The target is a polymerase nucleotidyl transferase domain-containing protein from the Terrabacteria group.

Target sequence: MIEEIRRFMRRVGVVHAIFFGSRQRGDNRPHSDLNLVLLDERFAGQKLGRLLPELQEAWKIDLHLELLPSSPEEFEEMQEWNTLAREAAESGLHIDIQEDTNEECDR

Starting antibody Fv, numbered sequentially along each chain: VH: QVQLVQSGAEVKKPGSSVKVSCKASGGSFSNYDFSWVRQAPGQGLEWMGGISLKDGRANYAQKFQGRVTITADESTSTAYMELSSLRSEDTAVYYCARNAVNSFYMTLAYWGRGTLVTVSS VL: DIQMTQSPSTLSASVGDRVTITCRASEGIQDGLAWYQQKPGKAPKLLIYKADELVSGVPSRFSGSRSGTEFTLTISSLQPDDFATYYCQQGYSLPSTFGGGTKVEIK

Modelled complex:
């Protein structure tokens, strides 16, 4: 699962994500959503509406992706009032990748 | 079922304060985030502020900053809203609402019945 | 603050009509848009969350859609129970803000 998340992150050009929730903990049902926060400054403001179809289309696994694309700053602000955002930040698995293409990751 | 029970209607004089309570049942205590929304007679909905029951962190709309205090007691799953320096234009129904659990968005899934606060001289 | 511009403010319709209500956000809010129905003397009732997700028990004649920062509530065939005031609400960024409301009245 984590390698598929890394492949997704590379396809959309995002170097920081947070995988969280029941599937990350391992207590999920077989068809539960995969919950993912994508952190990138590009997601600030109105631009996100134009990118969202591309983000969803880049997800290649037959599981429903519950995706929050957010700027780091907007996500920090959300944590001040949103319990799920705080859970993701505090207890989620933070995934970082390199921006450069890595041939060993894409097979 | 989630149920939100609000305190009863109040009649107040200008310059006084009112404190409205909202007790919640059902669901996990750690997932409770509350909002207060008011509605003046014949008017629309206005978000005033909210609080997380988990850590007591409150946030306010700028319009109410300095006059509103939102608190919570996690042990009783009860949120409180106190509005001070009341004016006649504060006459409204005050709703508490609980945010939907497992959502990144402030979605007001469960609403109390409202508390009418009437401010008259 | 993110302003929610809701239109129309009042709408006259007959049973069986297709009704469309629009909200425009002044900034990007992702799919953090909810729709509420309110009848006189009652608390608002959540109909749609995440722009297009129908709450369990809400009739399927209600639907939501998003195009960028423009959001639409549609009632495909208006029923007597649907004469009410409708509000949109952005829940992405603090302070949360509501549209001005749309009163749907009998023609």

All structures and binding outcomes here come from computational prediction, not measurement.

## Design 1: VH 105

What happens when VH Y105→V shrinks an aromatic residue in CDR-H3?

Result: Predicted binding is much weaker. The tyrosine rests against target L68, whereas the valine variant cannot be placed reliably on the target. Valine may be too short to fill that space or support the loop.

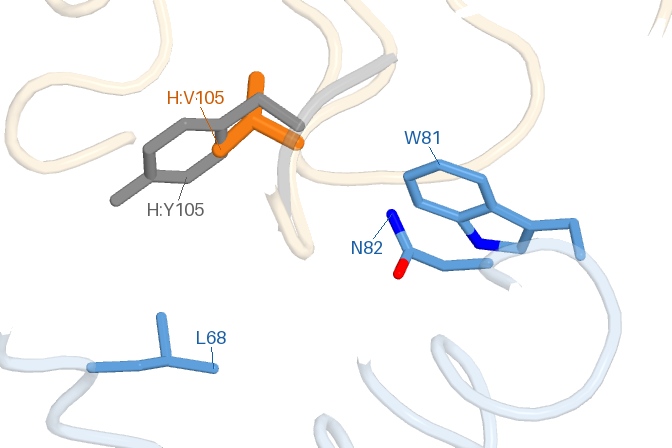
VH Y105→V is overlaid on the earlier pose near target L68, W81 and N82, with the old side chain gray, the new one orange and the target blue. Throughout, dashed lines are the polar contacts of just the one model drawn; some don't hold up in repeat predictions, and the text doesn't count them.

## Design 2: VH 55 and 103

How does the starting design respond to VH D55→N in CDR-H2 with VH S103→R in CDR-H3?

Result: The predicted loss is large, and no dependable complex emerges. Originally, VH D55 forms a salt bridge with target R86, and the VH S103 backbone hydrogen-bonds to target N82. Removing the acid or introducing a bulky arginine could each be responsible.

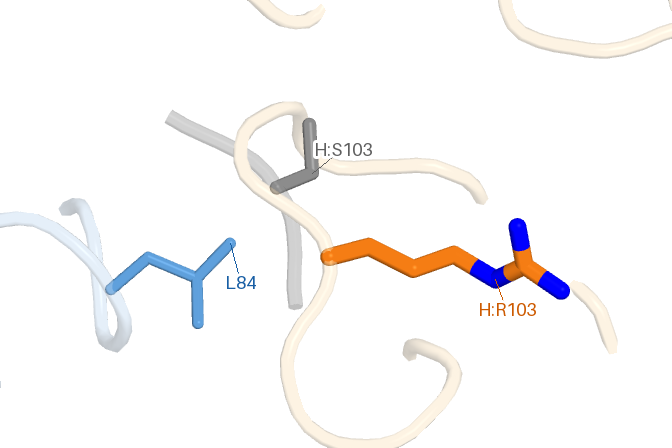
VH S103→R is shown with target L84.

## Design 3: VH 100 and VL 30

What comes of VH A100→P in CDR-H3 together with VL Q30→W in CDR-L1?

Result: Predicted affinity increases, making this the incumbent. VL W30 keeps glutamine's hydrogen bond to the target P69 backbone and extends the packing from L48 to F43, G49, L52 and P69, a largely nonpolar patch suited to a broad ring.

Neither residue at VH 100 holds a steady contact, though proline may stiffen the loop. VH S52 and V101 also gain contacts with target T83, and VH R57 with the E80 backbone. The credit cannot be divided between the mutations.

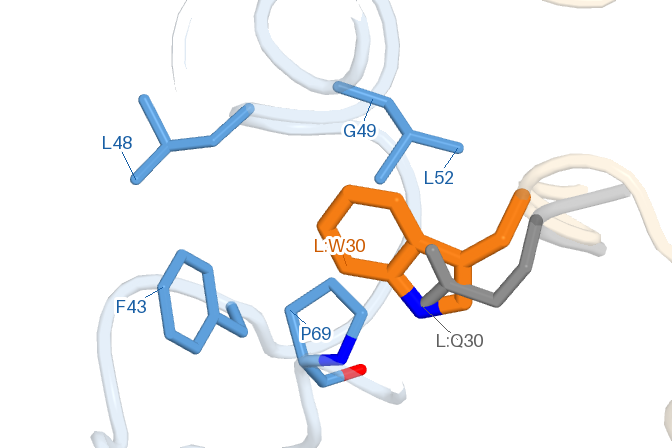
VL Q30→W appears among target F43, L48, G49, L52 and P69.

## Design 4: VH 101 and VL 30

How do two aromatic replacements, VH V101→F in CDR-H3 and VL W30→Y, fare?

Result: They come out behind the incumbent in the prediction. Phenylalanine sits against target T83, as valine does. Tyrosine retains the P69 backbone bond and touches target Q46, but gives up F43, L48 and L52. Reduced nonpolar coverage is a plausible cost, though either mutation may contribute.

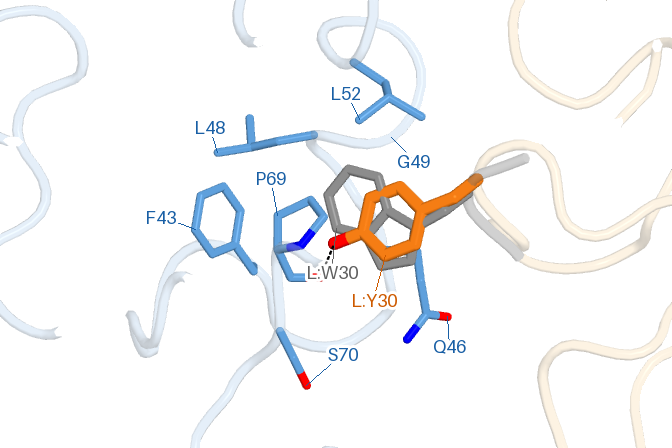
VL W30→Y is drawn with target F43, Q46, L48, G49, L52 and P69.

## Design 5: VL 92

What does VL Y92→L do in CDR-L3?

Result: Predicted binding is stronger, and leucine joins the incumbent. Tyrosine hydrogen-bonds to target E74 and lies against M78, while leucine leans on Q46 instead. VH R57 also loses its bond to the target E80 backbone. These contacts do not readily explain the gain.

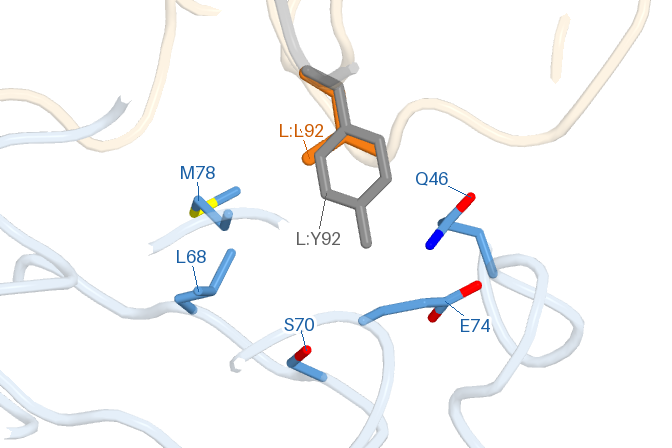
VL Y92→L is shown near target Q46, L68, E74 and M78.

## Design 6: VL 93

What follows from placing a positive charge next door, with VL S93→K?

Result: This is a predicted gain, and the design becomes the incumbent. Serine makes no lasting contact, but lysine forms a salt bridge with target E74. Its length and charge probably explain the benefit, engaging an acid that lost its tyrosine partner in design 5.

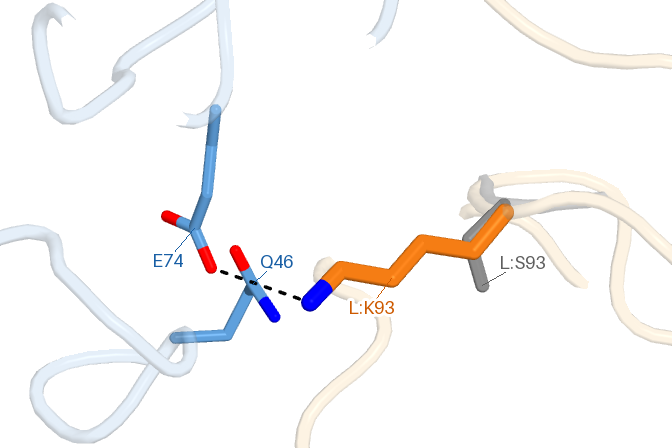
VL S93→K is pictured with target Q46 and E74.

## Design 7: VL 28 and 93

Where does VL G28→L in CDR-L1, combined with VL K93→H, leave the design?

Result: It falls far behind in the prediction. Leucine touches target G45, Q46 and L48, but glycine's backbone hydrogen bond to Q46 disappears, as does the packing of VL W30 and L92 against Q46. Histidine, shorter and mostly uncharged, meets target E74 without a salt bridge. The new packing apparently cannot repay these combined losses.

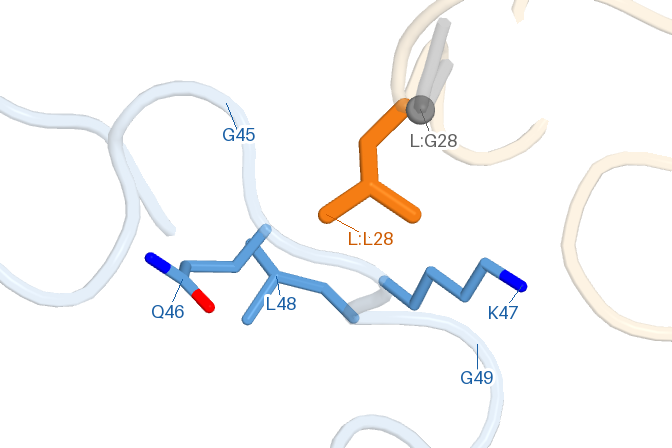
VL G28→L is seen beside target residues G45 through G49.

## Design 8: VL 30 and 94

What is the effect of pairing VL W30→Y with VL L94→R in CDR-L3?

Result: Predicted binding is about the same, so the incumbent stays. Tyrosine trades target F43 and L48 for L52 and L68. Arginine preserves leucine's packing on target W81 and adds a salt bridge to E77. Elsewhere, the VL G28 bond to Q46 goes, while VH picks up contacts with W81, T83 and R86. Gains and losses may cancel.

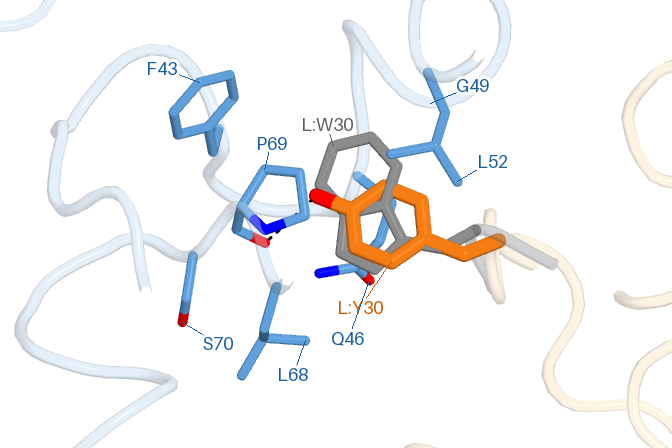
VL W30→Y appears near target F43, Q46, G49, L52, L68 and P69.

## Design 9: VH 52 and 103

How does the interface take VH S52→K in CDR-H2 plus VH S103→P?

Result: Predicted affinity decreases sharply, with no trustworthy bound arrangement. In the incumbent, VH S52 hydrogen-bonds to target T83 and R86, and the VH S103 backbone to N82. Lysine would bring positive charge near R86, while proline restricts the backbone and removes its amide hydrogen. Either could disrupt this polar region.

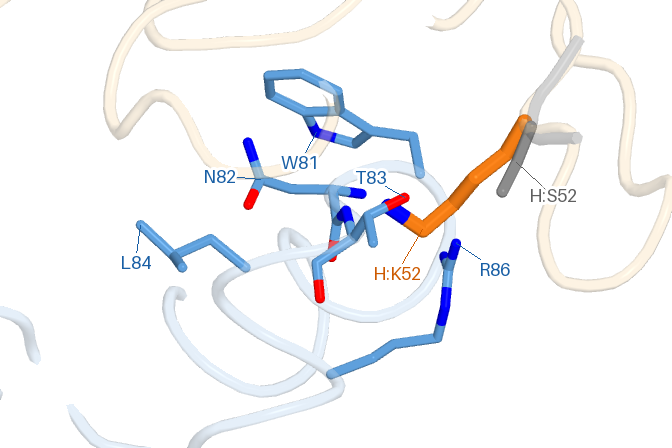
VH S52→K is superimposed on the earlier pose beside target W81, N82, T83, L84 and R86.

## Design 10: VL 28 and 94

What do VL G28→Y and VL L94→V do together?

Result: The pair gives a predicted loss. Tyrosine lies against target Q46 and G49 but forfeits glycine's backbone bond to Q46. Valine still reaches target W81, though it offers less nonpolar surface than leucine. Both changes could matter.

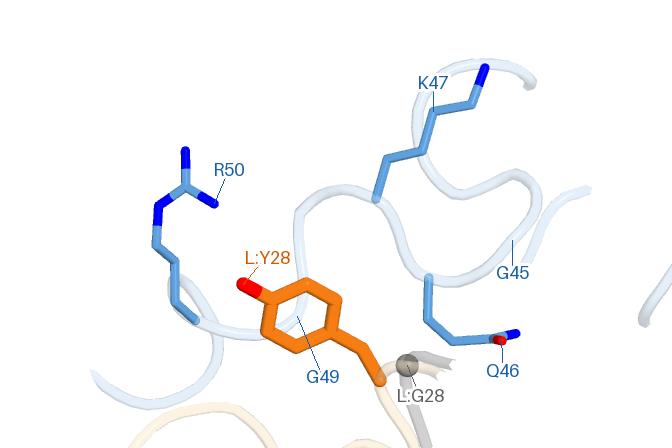
VL G28→Y is displayed with target G45, Q46, K47, G49 and R50.

## Design 11: VL 91

What happens when VL G91→I adds a branched side chain to CDR-L3?

Result: Predicted binding is far weaker. Glycine only grazes target W81, and isoleucine finds no stable target contact. Despite small gains elsewhere, VH F104 loses target M78 and VL G28 loses its bond to Q46. The added bulk may displace neighbouring loops.

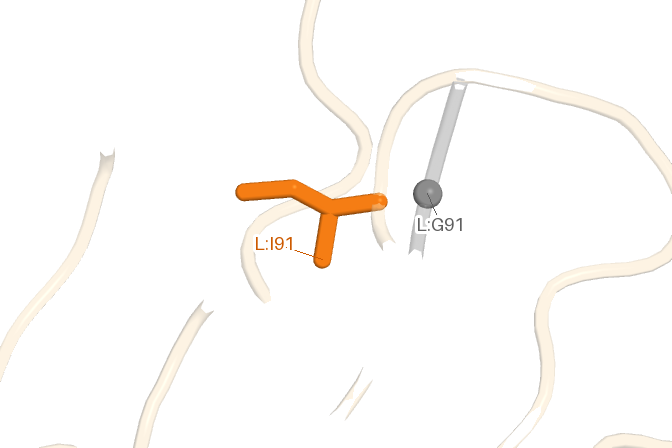
VL G91→I is shown with no target residue close enough to draw.

## Design 12: VL 28

How does the small, polar mutation VL G28→N perform alone?

Result: Predicted affinity decreases. Asparagine merely brushes target G45 and Q46, and the backbone bond to Q46 is gone. VL W30 shifts from Q46 and G49 toward L52, and VH D33 loses its bond to target T83.

This isolated mutation suggests that glycine's size or flexibility suits the loop. The Q46 bond alone is probably not the explanation, since design 8 loses it and stays level.

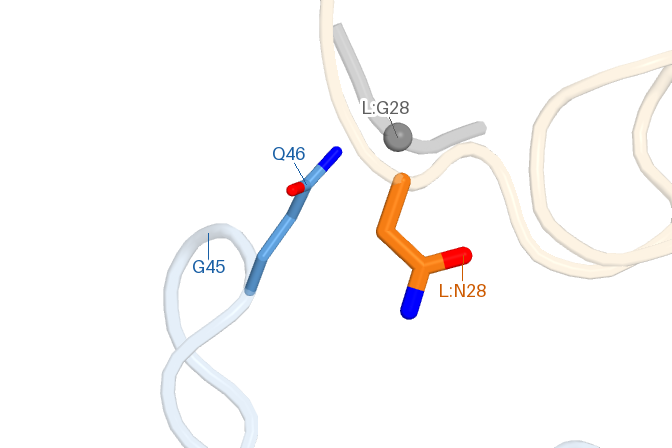
VL G28→N is drawn next to target G45 and Q46.

## Design 13: VH 57 and VL 31

What if VH R57→I in CDR-H2 and VL D31→T in CDR-L1 each remove a charge?

Result: The design comes out behind in the prediction. Isoleucine removes possible repulsion with target R86, but also arginine's salt bridge to E80. Threonine scarcely reaches target L52, where aspartate packs. The VH S52 bond to T83 and VL G28 bond to Q46 also vanish. Any electrostatic relief seems outweighed.

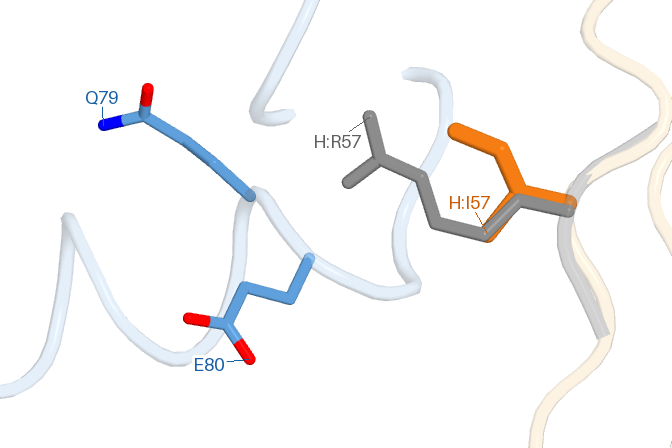
VH R57→I is shown near target Q79 and E80.

## Design 14: VL 30 and 93

How does VL W30→Y fare alongside the reversion VL K93→S?

Result: Predicted binding is weaker. Tyrosine again exchanges target F43 and L48 for L52 and L68, serine leaves E74 without its salt bridge, and VH F104 slips off M78. The lost bridge fits the lesson of design 6, although tyrosine may share the cost.

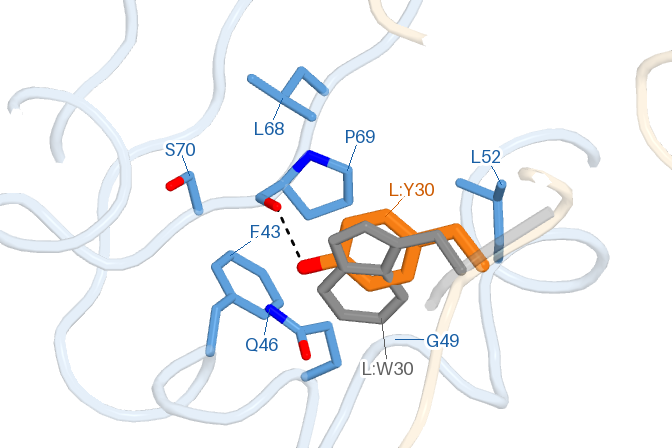
VL W30→Y is pictured among target F43, Q46, G49, L52, L68 and P69.

## Design 15: VL 30 and 92

What happens when tryptophan changes loops, through VL W30→G and VL L92→W?

Result: Predicted affinity is essentially unchanged, and the incumbent remains. Glycine abandons the patch around target F43 and L48 and the P69 backbone bond, while VL D31 and R66 lose target L52 and G49. VL W92, however, extends leucine's contact with target Q46 to L68, E74 and M78. Packing from CDR-L3 may compensate for what CDR-L1 surrenders.

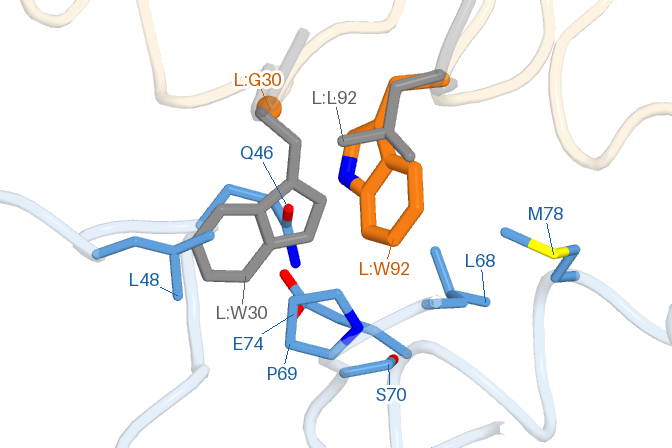
VL L92→W and VL W30→G appear with target Q46, L48, L68, P69, E74 and M78.

## Design 16: VH 105 and VL 93

What is the outcome of VH Y105→F with VL K93→H?

Result: There is a large predicted loss. Phenylalanine skims target W81 and N82, just as tyrosine does in the incumbent, so these contacts reveal no role for the hydroxyl. Histidine only glances off target Q46 and E74, losing the salt bridge. Both designs with VL H93 fare poorly, but neither isolates it.

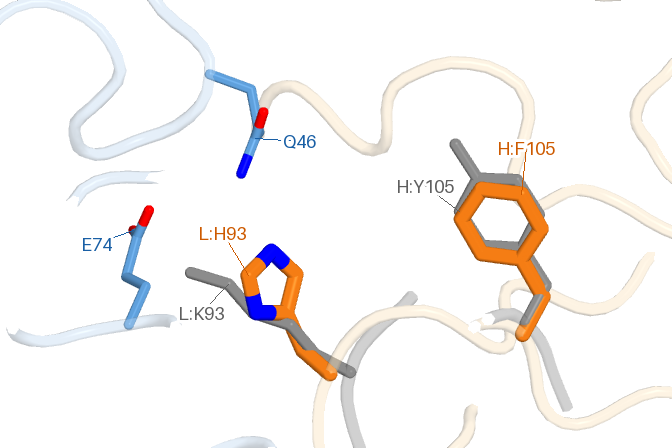
VL K93→H and VH Y105→F are shown with target Q46 and E74.

## What does this target want?

Design 6 is the overall best. It carries VH A100→P with VL Q30→W, Y92→L and S93→K, and its predicted binding is much stronger than the starting design's.

Final sequence: VH: QVQLVQSGAEVKKPGSSVKVSCKASGGSFSNYDFSWVRQAPGQGLEWMGGISLKDGRANYAQKFQGRVTITADESTSTAYMELSSLRSEDTAVYYCARNPVNSFYMTLAYWGRGTLVTVSS VL: DIQMTQSPSTLSASVGDRVTITCRASEGIWDGLAWYQQKPGKAPKLLIYKADELVSGVPSRFSGSRSGTEFTLTISSLQPDDFATYYCQQGLKLPSTFGGGTKVEIK

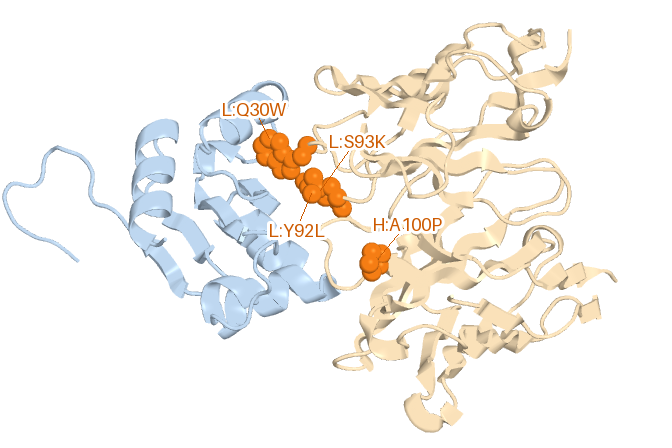
The whole final complex shows the target in pale blue, the binder in pale orange and side chains that differ from the start as orange spheres.

On VH, the predictions favor keeping aromatic F104, never mutated here, against target F20, V37, L68, M78, L84 and A85. Around it, they favor small polar residues at VH 33 and 52 for target T83, serine at VH 103 with its backbone bonded to N82, an acid at VH 55 for R86, and arginine at VH 57 for E80.

On VL, they favor lysine at 93 for target E74, leucine over tyrosine at 92, and a broad aromatic at 30 for the F43, L48 and P69 patch. Tryptophan at VL 92 with glycine at 30 is a comparable alternative. VH M106 and VL L94 cover target W81, and VL K50 pairs with target E66.

The predictions argue against replacing the glycines at VL 28 and 91, shrinking VH Y105, or removing the charge at VL 93. Paired mutations also caution, less conclusively, against bulk or positive charge at VH 52 and arginine or proline at VH 103.